Reading a nanobody interface on a nucleic acid-binding protein from Actinomycetes

The surface this nanobody covers is mostly helical, with aliphatic side chains lying among glutamines, arginines and aspartates. It belongs to a nucleic acid-binding protein from Actinomycetes, and the sequence shown may be a single domain of it. All structures and binding outcomes here come from computation, and none from measurement.

Target sequence: MTRFVIGADVAFRLAAERSAVDAGHQLVAPTLLRSQLLTQLYQAVRRGELTKKEADGRLDYVRSLRIRLLGDRVLQAVAWRIADQLGWPDTYDAEYVALTQLQADAFVTLDTALADAVRDLVTVAPYDALS

Starting nanobody: QVKLQESGGGLVQPGESLTLSCAVSVRISSILIGGWYRQAPGKQREMVASIFKDDGKWYLDSVKGRFTVSRDNTKNTVKLQMNSLKPEDTAIYYCNALKAYDGDAYDYWGQGTQVTVSS

This is the structural model for those sequences.
Amino acid sequence: MTRFVIGADVAFRLAAERSAVDAGHQLVAPTLLRSQLLTQLYQAVRRGELTKKEADGRLDYVRSLRIRLLGDRVLQAVAWRIADQLGWPDTYDAEYVALTQLQADAFVTLDTALADAVRDLVTVAPYDALS
Amino acid sequence: QVKLQESGGGLVQPGESLTLSCAVSVRISSILIGGWYRQAPGKQREMVASIFKDDGKWYLDSVKGRFTVSRDNTKNTVKLQMNSLKPEDTAIYYCNALKAYDGDAYDYWGQGTQVTVSS
Repeated sequence: MTRFVIGADVAFRLAAERSAVDAGHQLVAPTLLRSQLLTQLYQAVRRGELTKKEADGRLDYVRSLRIRLLGDRVLQAVAWRIADQLGWPDTYDAEYVALTQLQADAFVTLDTALADAVRDLVTVAPYDALS
Repeated sequence: QVKLQESGGGLVQPGESLTLSCAVSVRISSILIGGWYRQAPGKQREMVASIFKDDGKWYLDSVKGRFTVSRDNTKNTVKLQMNSLKPEDTAIYYCNALKAYDGDAYDYWGQGTQVTVSS
């Protein structure tokens, strides 16, 4: 069993493509994922890229992935330290990185700048590792 | 609870090396983040290097490439190898550990060890 932390961008892409995740993998994310995914879908509807009905269907697909969500005080403490060390303006990305250190084998993100910034802290895996 | 004991500080010339060691009173595998901070007189304490439970590492930009943080699970220590030392590295160096307990995370500190690089 391989545990992957996935970013909101990855969840968005999985839902858009209806991509399968290998049954031997476990997906993990901060509870923040829910809010970030919701906002991204809302924005896509406002831009005319999706209907509300299509956005609802994508939310349903992400729920079917059974992502394990975490948001405890230990995660918050590790995320704070990471954001501080990297000089980031907020803790959002640091939650994903901290969760990777605490509970997962690798972090999957489509954001190459983020991947480069955290390569010394966590293992980063490509999107295709999920299949 | 967690006790941290630093050793290895001293007076050195520019360009020389020192190894700081930190003995940890609990299994090092139970530490979420181990690391080193420093404080020069009249300055704020700053993070120097960290090593995470999964061996991820972070370094302050001014020491990157010169300092290496590591841990020894057998000896239950966190170490800082300090190469190419400069006068601006002069400070008290503190070992730090972040450990989870009862749903929270707590920082523990050593007493500090002086590093002086002559100017």

Numbering runs sequentially along each chain and follows no antibody scheme. Substitutions are always in the nanobody, and each design is built on and compared with the current lead, at first the starting sequence.

In the starting model, CDR2 lies against target I82, Q85, Q101, D120 and L121. CDR3 reaches target R73, V74 and R81, while nanobody I33 in CDR1 and M47 in the framework also rest on R81.

1. G56->W, in CDR2, is predicted to bind far more weakly. The glycine only grazes target D120 and L121, and with tryptophan there is no reliable model of the complex. A plausible reading is that this spot, beside the backbone hydrogen bond from nanobody K57 to target D120, needs glycine's small size or flexibility. The starting sequence remains the lead.

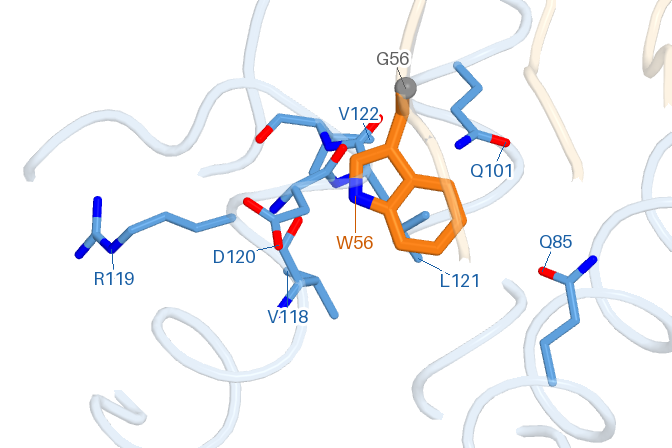
G56->W laid onto the earlier design's pose near target D120, L121 and V122, with the old side chain gray, the new one orange and target residues blue. The close-ups each come from a single predicted structure, whose polar contacts are dashed; the text follows the consensus of the predictions, so the two can differ.

2. F52->K, also in CDR2, is far inferior by the score and is dropped. The phenylalanine packs against target I82, Q101 and L121, whereas the lysine design has no dependable binding pose. Losing a flat hydrophobic ring and putting a charge against isoleucine and leucine are both likely costs.

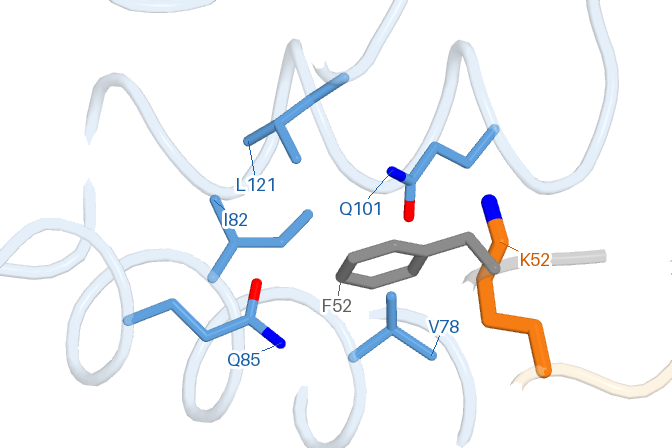
F52->K with target V78, I82, Q85, Q101 and L121.

3. With S50->Q in CDR2, predicted binding is much weaker. The serine hydrogen-bonds to target Q85. Glutamine can make such bonds too, but the complex is no longer modelled with confidence, which suggests that the longer side chain does not fit. Serine stays.

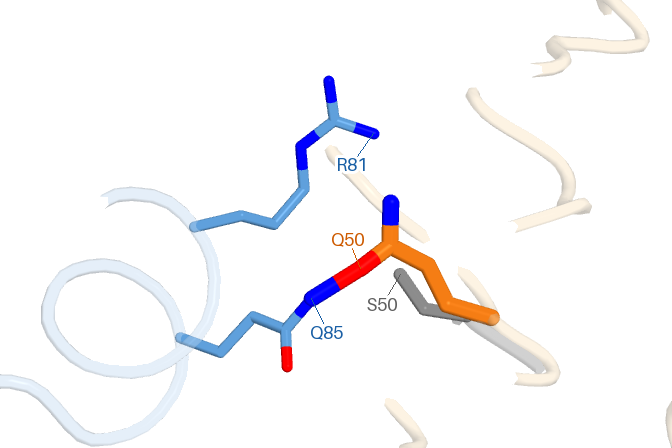
S50->Q beside target R81 and Q85.

4. S50->Y is far inferior by the score as well, so the lead is unchanged. Tyrosine keeps a hydroxyl but holds it at the far end of a ring, and no trustworthy pose emerges to show what replaces the serine's bond to target Q85. Both results at this position point to a need for a short side chain.

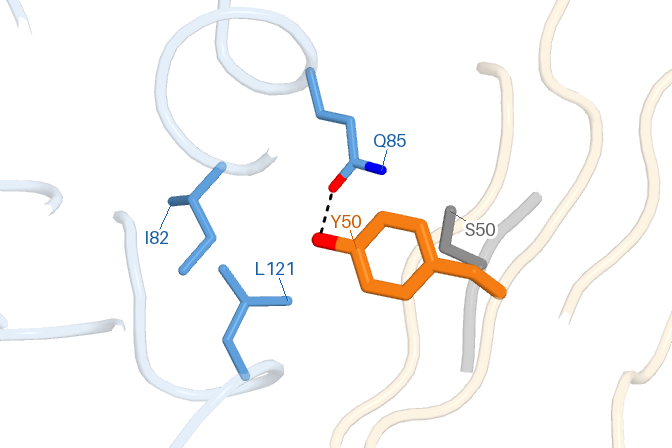
S50->Y among target I82, Q85 and L121.

5. I31->L/D55->G, in CDR1 and CDR2 respectively, is predicted to bind more tightly and becomes the current lead. Neither position touches the target consistently, before or after. The gains appear nearby, where nanobody L32 and F52 now pack against target V78. The loops may be settling differently around this hydrophobic residue, but the credit cannot be divided between the two substitutions.

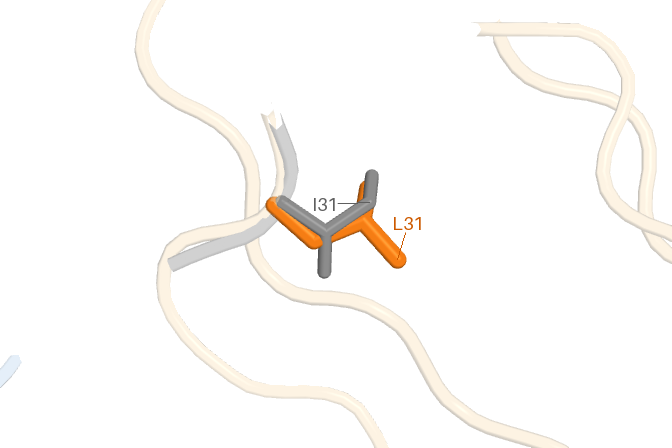
I31->L, with no target residue near enough to be drawn.

6. G34->A, in CDR1, is inferior by the score and is not kept. Neither glycine nor alanine makes a lasting contact with the target, so the contacts do not explain the loss. The added methyl group might disturb the nanobody's own packing.

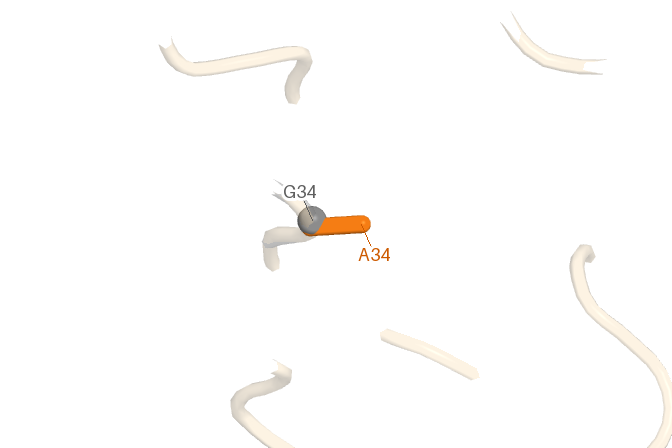
G34->A, with no target residue within drawing range.

7. For F52->Y in CDR2, the prediction is tighter binding, and this design takes over as the current lead. The ring still packs against target V78, I82, Q101 and L121, and the contact with target Q85 now includes a hydrogen bond. Tyrosine seems to suit a hydrophobic patch with a polar rim: it keeps the ring that lysine lacked and adds a hydroxyl for the glutamine.

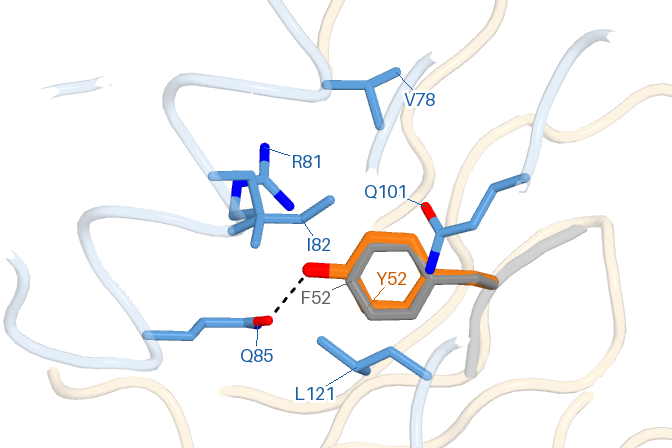
Y52 in place of F52, with target V78, R81, I82, Q85, Q101 and L121.

8. D54->R/N96->Y, in CDR2 and CDR3, is about level by the score. Like the aspartate, R54 packs against target Q101, and it adds a hydrogen bond there through its own backbone, another to the backbone of target A104, and a salt bridge with target D105. Nanobody N96, by now only brushing target R81, gives way to a tyrosine that packs against it and hydrogen-bonds to it. Nanobody Y37 also gains a bond to R81, while M47 loses its packing on target D84. The new polar contacts may only repay the cost of displacing water, or the two substitutions may offset each other. Neither is carried forward.

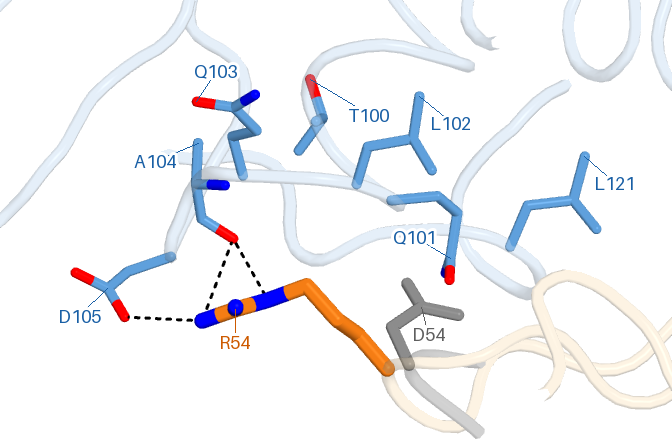
D54->R with nearby target residues including Q101, A104 and D105.

9. D54->N on its own is superior by the score and gives a new lead. Asparagine preserves this CDR2 position's packing against target Q101 and adds a hydrogen bond to the backbone of target L121. Its amide can donate to a backbone carbonyl, which a charged aspartate cannot, and this probably accounts for the gain with almost no change in size.

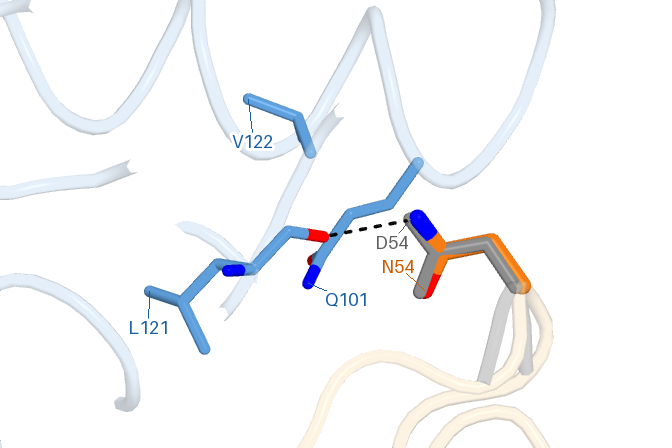
D54->N next to target Q101, L121 and V122.

10. G103->R, in CDR3, leaves predicted binding essentially unchanged. Arginine, like glycine, makes only glancing contact with target R73 and V74, so the long side chain probably points into solvent. The lead keeps its glycine.

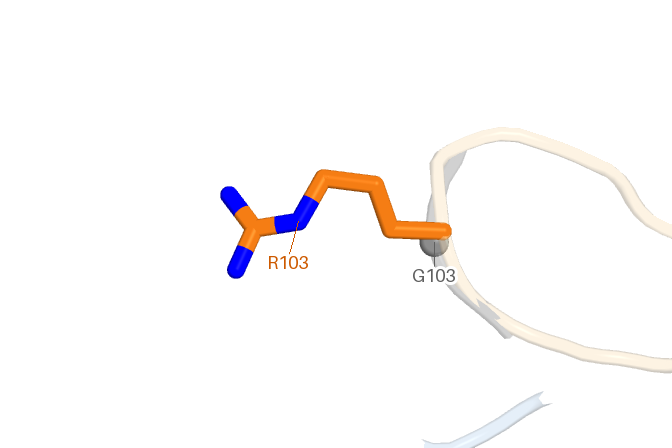
G103->R, with no target residue close enough to appear.

11. D104->R, at the next CDR3 position, comes out about even by the score and is not adopted. The aspartate's salt bridge with target R73 is replaced by two positive charges close together, although packing against R73 persists and nanobody N96 regains a hydrogen bond to target R81. Either that bond compensates, or the salt bridge contributes little, as is common for ion pairs exposed to water.

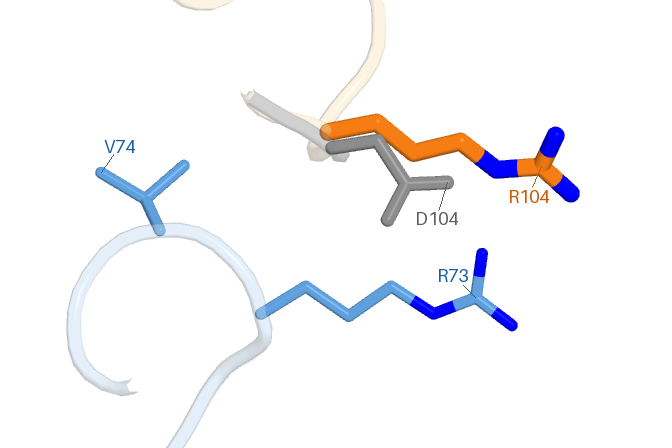
Nanobody D104->R facing target R73 and V74.

12. N96->D, in CDR3, is predicted to bind much more weakly, and the current lead stands. The asparagine lightly touches target R81, but the aspartate forms a salt bridge with target R73 instead. Meanwhile nanobody M47 loses its packing on target D84, and Y52 its packing on target Q85. The new charge appears to favor a shifted pose, gaining an ion pair at the expense of the fit elsewhere.

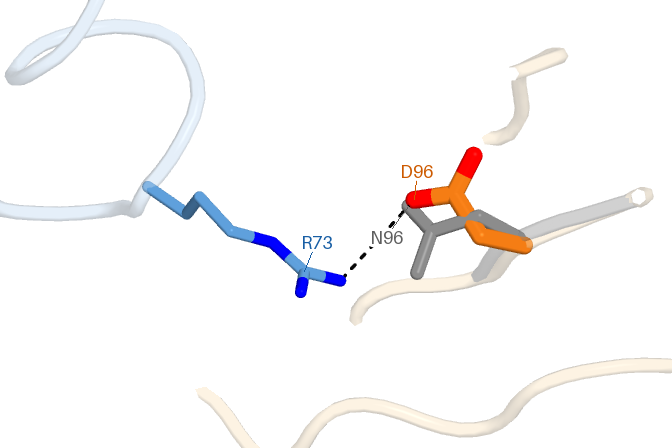
N96->D and target R73, with the old binder laid onto the new pose.

13. The CDR3 pair A100->L/G103->W is far inferior by the score and is set aside. Leucine packs against target V74, which alanine only skims, while tryptophan keeps a faint contact with target R73 and loses the one with V74. These small changes do not account for so large a drop. The added bulk may distort the loop, but neither substitution is tested alone, and position 103 does tolerate arginine.

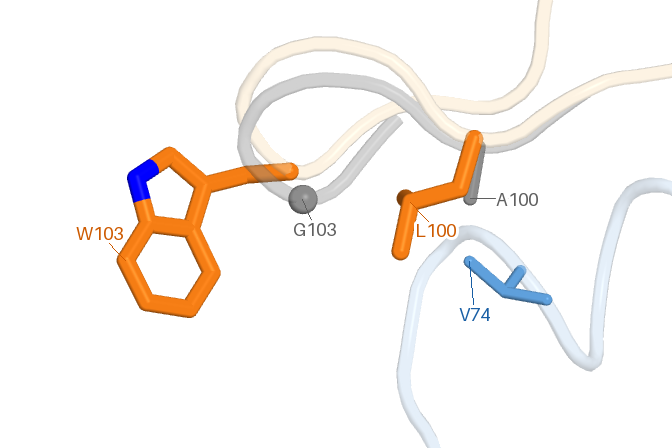
A100->L/G103->W near target V74.

14. With G56->N in CDR2, the nanobody is predicted to bind more weakly, so glycine is retained. Asparagine turns a slight contact with target D120 and L121 into packing and hydrogen bonds to their backbone, and nanobody N96 picks up a bond to target R81. However, the backbone bond between nanobody K57 and target D120 disappears, as does the packing of Y52 against target V78 and Q85. As with tryptophan, the likely problem is that a side chain here keeps CDR2 from seating properly.

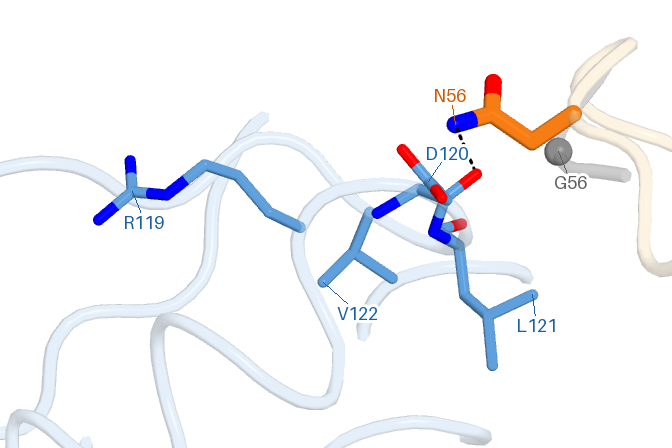
G56->N alongside target R119, D120, L121 and V122.

15. N54->F, in CDR2, is inferior by the score and is not kept. Phenylalanine packs against target Q101 and L102 but gives up the hydrogen bond to the backbone of target L121. The extra hydrophobic contact apparently does not repay that bond, which fits asparagine's advantage over aspartate here.

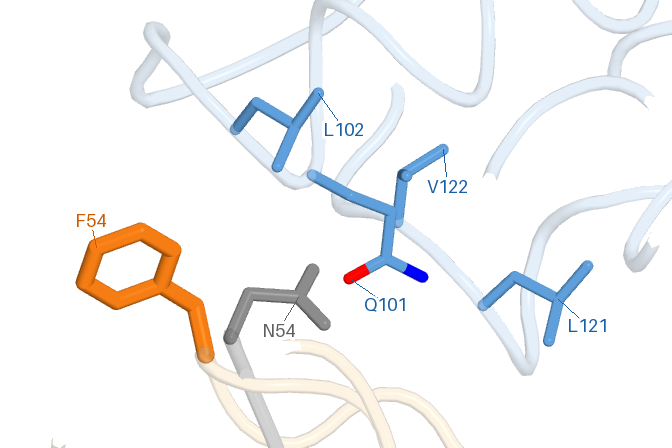
N54->F with target Q101, L102, L121 and V122.

The best design overall is design 9, carrying I31->L/F52->Y/D54->N/D55->G. It is predicted to bind far more tightly than the starting nanobody, and its interface is modelled with confidence.

Final nanobody: QVKLQESGGGLVQPGESLTLSCAVSVRISSLLIGGWYRQAPGKQREMVASIYKNGGKWYLDSVKGRFTVSRDNTKNTVKLQMNSLKPEDTAIYYCNALKAYDGDAYDYWGQGTQVTVSS

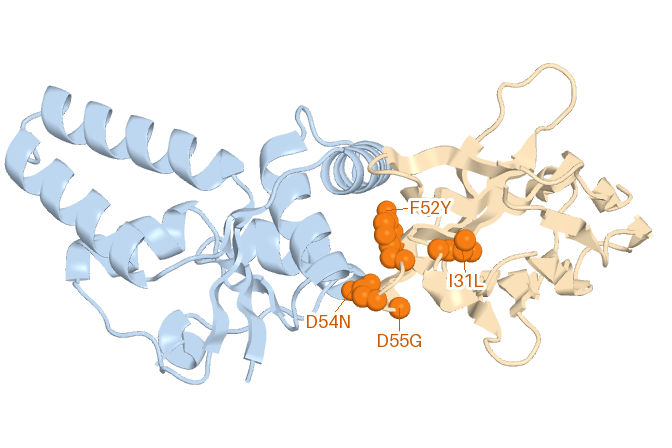
The whole final complex, with the target pale blue, the nanobody pale orange and the side chains that differ from the start as orange spheres.

The predictions favor a binder whose CDR2 fits closely against this surface. They prefer an aromatic ring at nanobody position 52, best as tyrosine, covering target V78, I82, Q101 and L121 and hydrogen-bonding to Q85. Position 50 suits a short serine, which shares target Q85 with nanobody W58. Position 54 does best with a neutral amide that reaches the backbone of target L121, and position 56 with glycine, which leaves K57 paired with the backbone of target D120.

Around this core, nanobody L32 covers target V74 and V78, while I33, M47 and the acidic D107 engage target R81, though none of these is varied directly. The predictions also favor keeping L31 and G55 together, and glycine at 34. Positions 103 and 104 accept arginine without benefit. The changes to avoid are larger side chains at 50 or 56, lysine at 52, phenylalanine at 54, aspartate at 96, and combined bulk at 100 and 103. On this target, a new contact is a poor bargain when it displaces the existing CDR2 packing or backbone hydrogen bonds.